User: Which surface of the Slr6045 protein from Cyanophyceae does this 69-residue minibinder cover?

Target: MLLTSMDQNEWVIFAELQRSDFELIVSILSDHFPRLEWGSQCDDWIWIYRRDYKLEIDSFSSMELEVKAQRKAYGLAQEVLSLLPPSVFIDVFECPKLDFTR

Starting binder: GYEPRLPKGNYDVKVREEVRDGKDVLLIKFVNIDTYNAISIIYDIDSKEILMAATYDAAENKPEVIYKK

Computed backbone of the complex, before any changes:
Amino acid sequence: MLLTSMDQNEWVIFAELQRSDFELIVSILSDHFPRLEWGSQCDDWIWIYRRDYKLEIDSFSSMELEVKAQRKAYGLAQEVLSLLPPSVFIDVFECPKLDFTR
Amino acid sequence: GYEPRLPKGNYDVKVREEVRDGKDVLLIKFVNIDTYNAISIIYDIDSKEILMAATYDAAENKPEVIYKK
């Protein structure tokens, strides 16, 4: 299968971030993105909106933070990851993993 | 005390010990392996009581706090 034939509407996980760094991550991203929502209860979550794209960072199905978006939002995902200090990353997936929750 | 009720289903259960607001707690997460709906619980180890519980509806992408002490 060629990479260009992959379903661009599939939700995938681009990275896993340390949940203990949630406040730092919110601070950095909220200073950069004007359309951002977040919450911190039992779980932590950040939702970033840009035109037709949505990027999610959350702990709903993991003990850490998963950075999720549709494949077509790769550029937004890379922009988000580029803003974060290296210390918050647990892993960055060269081949993003399928998000089974979608 | 708060007594959570799990809907019927098959769950993956994850537990991690953490410190929140200076308290030693267990984060207990039940994730339904068929729907991916989840229930998360913050349990205070010392007092042996639940401090918070929340649900996540995967289809609606909707978190909701259902209990807070």
């Amino acid at each position: 299968m060629l990479l260009t034939s992959m379903d661009q509407n599939e939700w995938v996980i681009f990275a896993e971030l340390q949940r203990s760094d949630f406040e730092l991550i919110v601070s950095i991203l909220s200073d950069h993105f004007p359309r951002l929502e977040w919450g911190s209860q039992c779980d932590d979550w950040i939702w970033i909106y840009r035109r037709d794209y949505k990027l999610e960072i959350d702990s709903f199905s993991s003990m850490e933070l998963e950075v999720k978006a549709q494949r077509k939002a790769y550029g937004l995902a890379q922009e988000v990851l580029s803003l974060l200090p290296p210390s918050v990353f647990i892993d960055v997936f060269e081949c993003p993993k399928l998000d089974f929750t979608r | 005390g708060y007594e959570p009720r799990l809907p019927k289903g098959n769950y993956d259960v994850k537990v991690r010990e953490e410190v929140r607001d200076g308290k030693d707690v267990l984060l207990i997460k039940f994730v339904n392996i068929d729907t991916y709906n989840a229930i998360s619980i913050i349990y205070d180890i010392d007092s042996k009581e639940i401090l918070m519980a929340a649900t996540y509806d995967a289809a609606e992408n909707k978190p909701e706090v259902i209990y807070k002490k």

Reply: Mostly loops. The binder's strands lie across the target's Gln41 to Asp43 and Ser59 to Glu64, with Arg19, Trp47, Glu56 and the C-terminal tail around them. All structures and outcomes here are computed predictions, with no assay behind them.

User: What does E18P do in the binder's first strand?

Reply: It is predicted to be very harmful. Binder Glu18 forms a salt bridge with target Arg19, whereas the proline design cannot be placed reliably on the target. Proline removes both the charge and a backbone NH, so it may cost the ion pair and distort the strand.

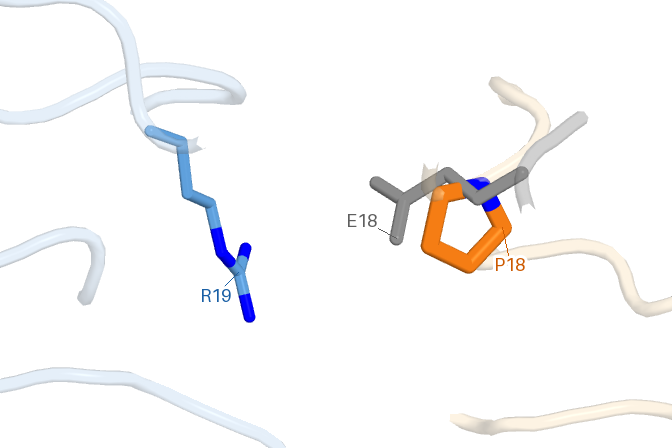
E18P near target Arg19, with the old side chain gray, the new one orange and target residues blue. These views use one predicted model apiece and draw its polar contacts as dashes; only those that persist from model to model count as bonds in the text.

User: And N61G, in the fifth strand?

Reply: Predicted affinity rises, and this design becomes the parent. Binder Asn61 hydrogen-bonds to target Glu56, while glycine only grazes target Trp47 and Arg102. Binder Lys29 also loses its bond to the target's Ser62 backbone. These changes don't explain the gain, though glycine's flexibility might help the strand settle.

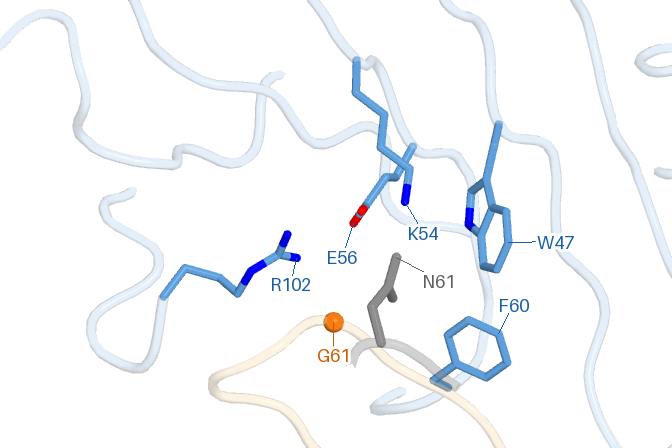
N61G with target Trp47, Glu56 and Arg102.

User: How does K29Y fare in the second strand?

Reply: Predicted affinity falls sharply. Binder Lys29 pairs with target Asp43, hydrogen-bonds to the Ser59 backbone and lies against Ser62 and Met63. With tyrosine, the binding mode becomes uncertain. A flexible chain ending in a positive charge probably suits this cluster of oxygens better than a rigid, neutral ring.

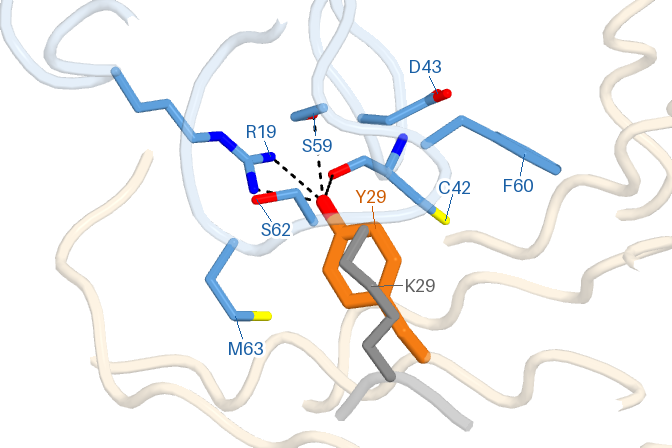
K29Y with target Asp43, Ser59, Ser62 and Met63.

User: What about the loop mutation E60W?

Reply: It is predicted to be neutral, so the parent stays. Glutamate and tryptophan alike only brush target Arg102, suggesting that binder position 60 is too peripheral for its charge or size to matter much.

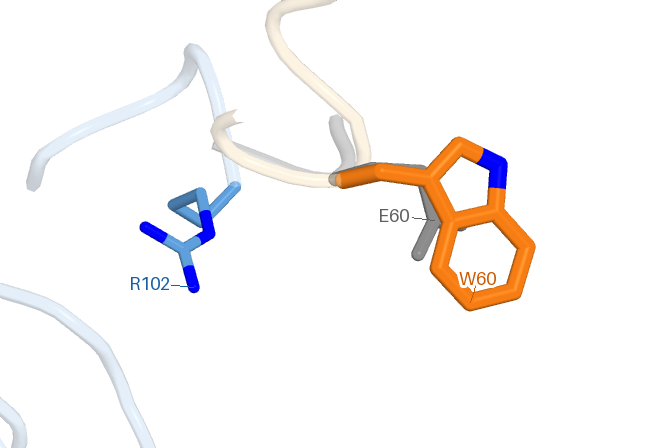
E60W beside target Arg102.

User: What happens with Y56L, in the fourth strand?

Reply: The mutation is predicted to be strongly deleterious. Binder Tyr56 rests against target Phe60 and hydrogen-bonds to Lys68. Leucine still meets Phe60 but cannot make that bond, and binder Lys29 regaining its bond to the target's Ser62 backbone does not compensate. The ring, the hydroxyl or both appear to matter.

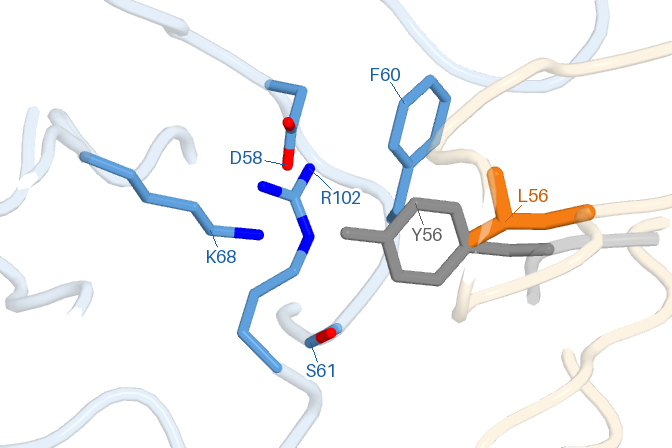
Y56L with target Phe60 and Lys68.

User: And E18S/Y56S/A59L together?

Reply: A large drop in affinity is predicted, and no dependable complex emerges. The serines remove the binder's charged partner for target Arg19 and its ring against Phe60, while Leu59 replaces an alanine that only skims target Thr101 and Arg102. Either serine could be costly, but the effects cannot be separated.

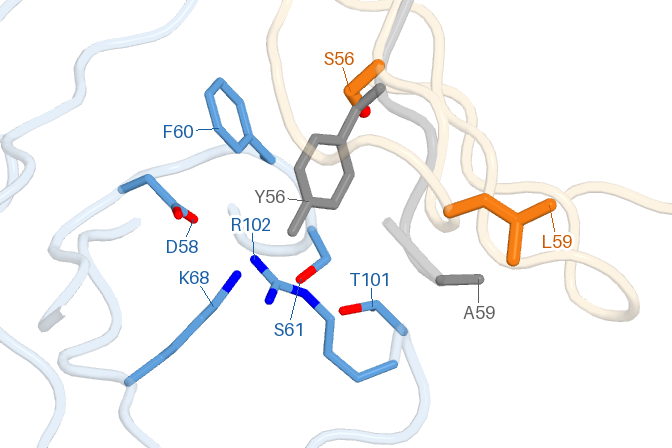
Y56S/A59L with target Phe60, Lys68, Thr101 and Arg102.

User: What does A58Y do in the loop after the fourth strand?

Reply: It is predicted to be harmful. Like binder Ala58, tyrosine touches target Thr101, and it adds a hydrogen bond to Ser61. Elsewhere, binder Lys14 gains a bond to that serine's backbone and binder Pro63 reaches target Trp45, but binder Lys29 loses contact with target Met63. The larger side chain may shift the binder into a poorer fit despite the new bonds.

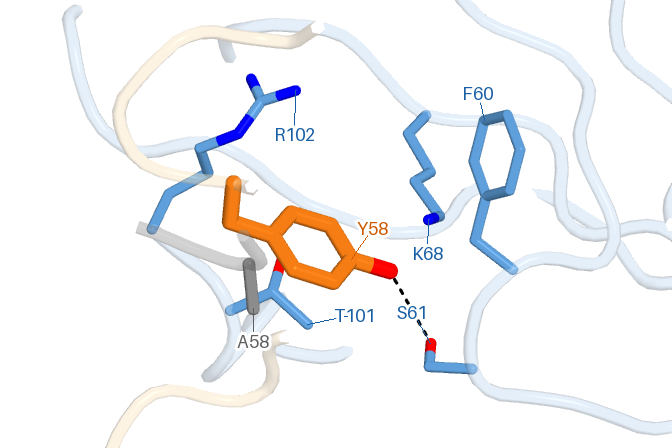
A58Y with target Ser61 and Thr101.

User: How about L6F/Y56F/P63L?

Reply: This combination is predicted to be highly deleterious, leaving the binder's placement in doubt. Binder Leu6 has no lasting target contact to lose. Phe56 lacks the hydroxyl that reaches target Lys68, and Leu63 replaces a proline nestled against target Trp47 and Phe60. Disturbing that aromatic patch is a plausible cause, though no single mutation can be blamed.

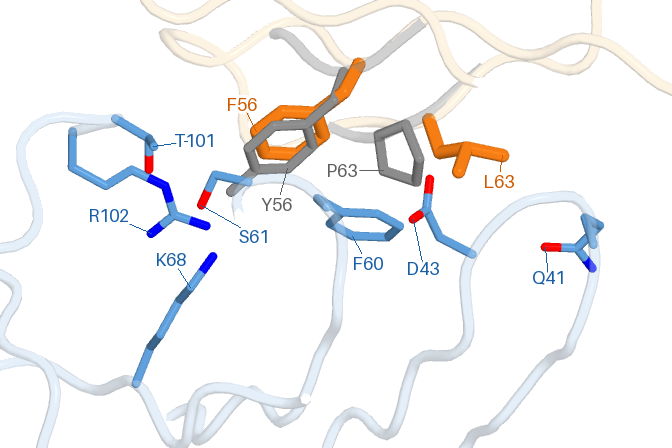
Y56F/P63L with target Phe60 and Lys68.

User: What is the outcome of Y36Q, in the third strand?

Reply: It is predicted to be beneficial and joins N61G in the parent. Binder Tyr36 leans on target Thr101. Glutamine keeps that contact, also reaches Phe100, and hydrogen-bonds through its own backbone to target Ser61. Since that bond comes from the main chain, the slimmer side chain may help by letting the strand approach more closely.

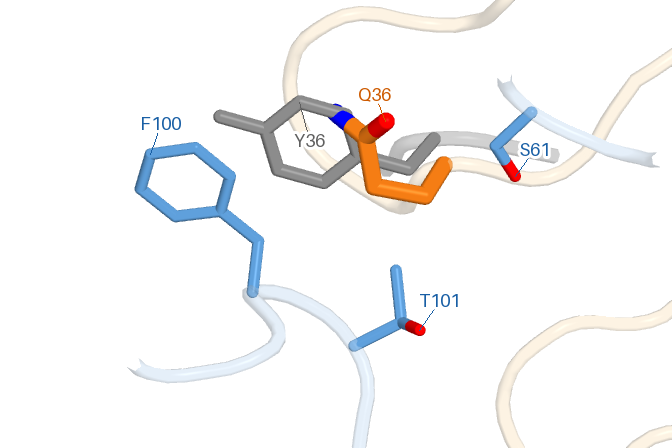
Y36Q with target Ser61, Phe100 and Thr101.

User: And E18R/L27Y/E60R?

Reply: Predicted affinity falls steeply. Binder Arg18 puts a positive charge beside target Arg19, where glutamate makes a salt bridge. Binder Tyr27 meets Arg19 instead of leucine's partner, Met63, and binder Arg60 finds no steady partner. Binder Arg16 also loses its bond to the target's Met63 backbone, while Lys29 ends up near Arg19. Repulsion and disrupted packing could both contribute.

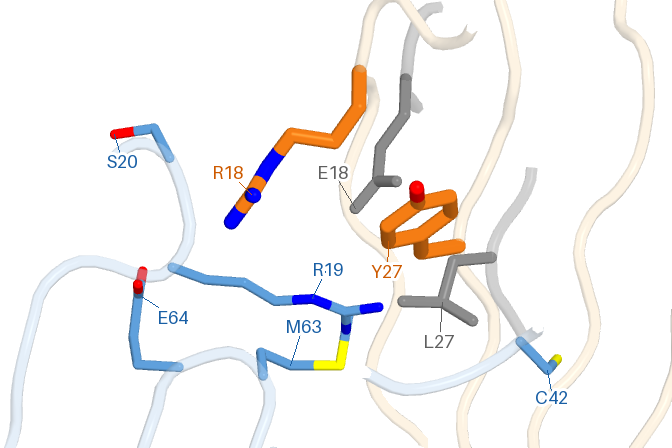
E18R/L27Y with target Arg19 and Met63.

User: What comes of M52S/Y56F/P63Y?

Reply: The set is predicted to be deleterious. Binder Met52 covers target Gln41 and Cys42, whereas serine hardly reaches Cys42. Binder Phe56 keeps the contact with target Phe60, as does Tyr63, which trades proline's contact with Trp47 for Trp45 and Asp43 and bonds to the Asp43 backbone. Lost packing may outweigh that bond, but the individual effects are unresolved.

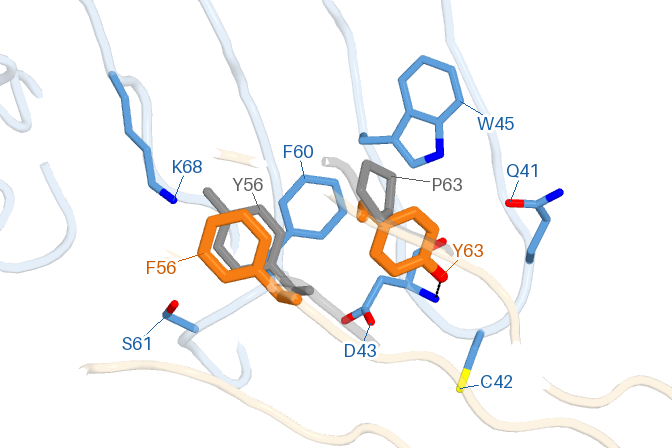
Y56F/P63Y with target Asp43, Trp45 and Phe60.

User: Does the loop mutation A59K change anything?

Reply: It is predicted to be harmless, with no real gain, and is not kept. Binder Ala59 lightly touches target Thr101 and Arg102, while Lys59 bonds to Arg102 through its own backbone. A bond to the very end of the target's chain may be worth little.

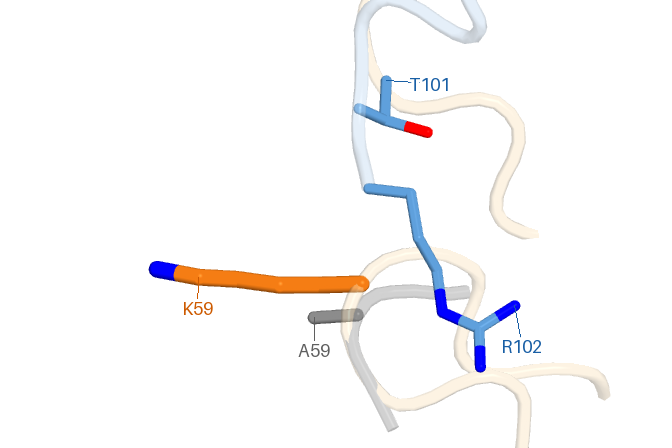
A59K with target Thr101 and Arg102.

User: And D34N, in the loop before the third strand?

Reply: Predicted affinity holds about level, and the parent is unchanged. Binder Asp34 has no consistent target contact, and asparagine only grazes target Phe100 and Thr101. The charge here seems unimportant.

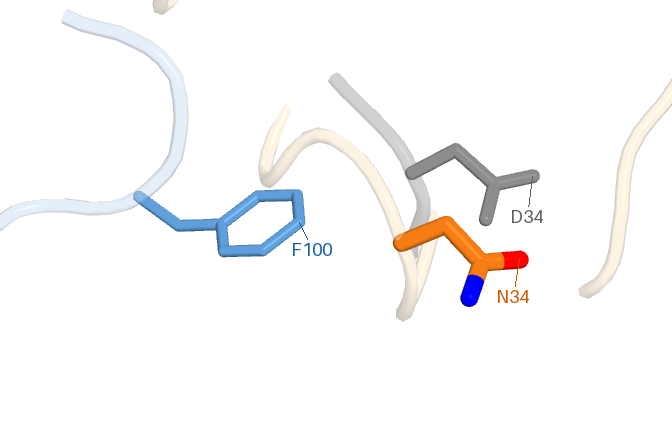
D34N near target Phe100.

User: What about Q36E/S40A/Y56K?

Reply: Together they are predicted to be severely harmful, and the complex is no longer well defined. Binder Glu36 brings a charge to a position beside target Phe100, Ala40 removes the hydroxyl that bonds to target Asp43, and Lys56 replaces the ring against target Phe60 with a positive chain near Lys68. Any of these could contribute.

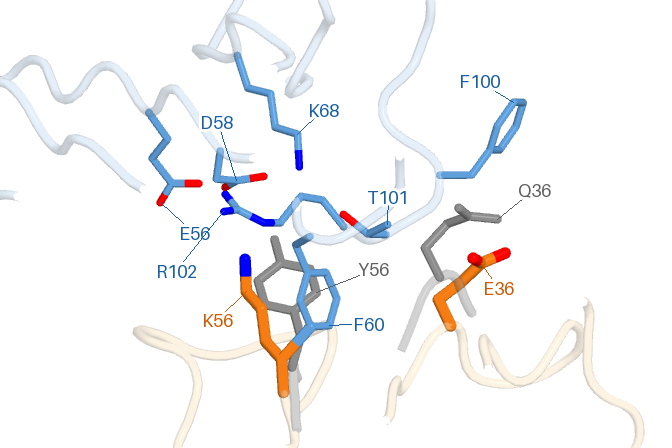
Q36E/Y56K with target Phe60, Lys68, Phe100 and Thr101.

User: How does K14P/S47T/G61H do?

Reply: It is predicted to be helpful, and all three mutations enter the parent. Binder Pro14 touches target Met63 just as lysine does, and neither serine nor threonine at binder position 47 has a steady target contact. Binder His61 fits against target Trp11 and Glu56 and hydrogen-bonds to Glu56, where glycine has only glancing contacts. Binder Lys29 also recovers its bond to the target's Ser62 backbone. Histidine, offering both a ring and a polar group, is the likeliest contributor, but no design isolates it.

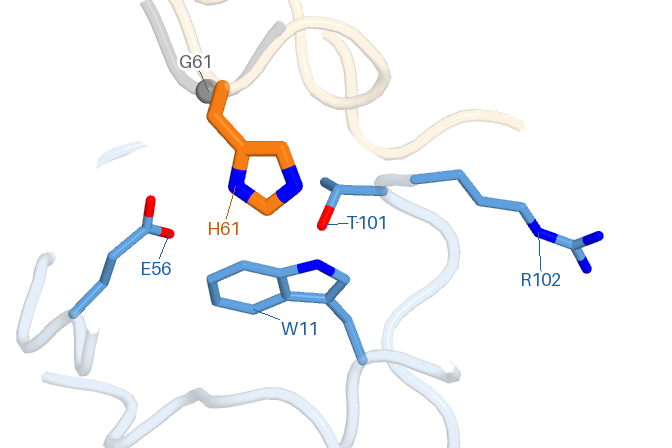
G61H with target Trp11 and Glu56.

User: And A58T?

Reply: Predicted affinity falls a long way. Binder Thr58 touches target Thr101 as alanine does, but binder His61 loses its hold on target Trp11 and Glu56. The branched side chain may reshape the loop and displace the histidine. Together with A58Y, this suggests that position 58 has little tolerance for extra bulk.

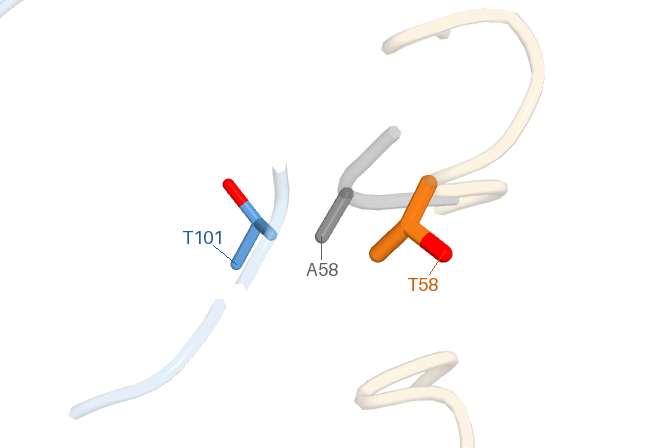
A58T beside target Thr101.

User: Which design is best overall?

Reply: The one carrying K14P/Y36Q/S47T/N61H relative to the start, with position 61 reached by way of glycine. Its predicted binding is far better than the starting design's, and its interface is modelled with confidence.

Final binder: GYEPRLPKGNYDVPVREEVRDGKDVLLIKFVNIDTQNAISIIYDIDTKEILMAATYDAAEHKPEVIYKK

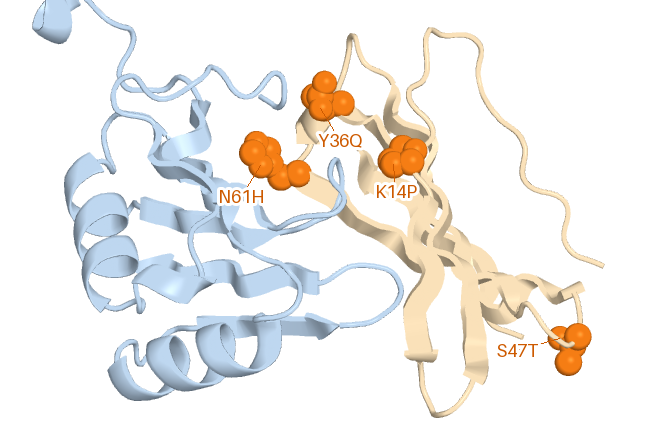
The final complex, with the target pale blue, the binder pale orange and side chains that differ from the start as orange spheres.

User: So what does this target want from a binder?

Reply: The predictions favor complementary charges around its loops: binder Lys29 for target Asp43 and nearby backbone oxygens, and binder Glu18 for target Arg19. Binder Arg16 pairs with target Glu64 and Arg20 bonds to the target's Gln41 and Cys42 backbone, though neither is varied.

Nonpolar contacts fill in between. Binder Pro14 and Leu27 meet target Met63, while Ile42, Met52 and Ala54 cover target Cys42. Binder Tyr56 and Pro63 flank target Phe60, and every design replacing Tyr56 fares worse, although its bond to target Lys68 is not present in every parent.

Toward the target's tail, the predictions favor glutamine over tyrosine at binder position 36, a small alanine at 58 and, less certainly, histidine at 61 facing target Trp11 and Glu56. Binder positions 34, 59 and 60 tolerate the single mutations tried but gain nothing from them.

They argue against proline at binder position 18, tyrosine at 29, added bulk at 58 and probably further positive charge near target Arg19. An extra hydrogen bond does not by itself raise predicted affinity, especially when existing contacts are lost in the process.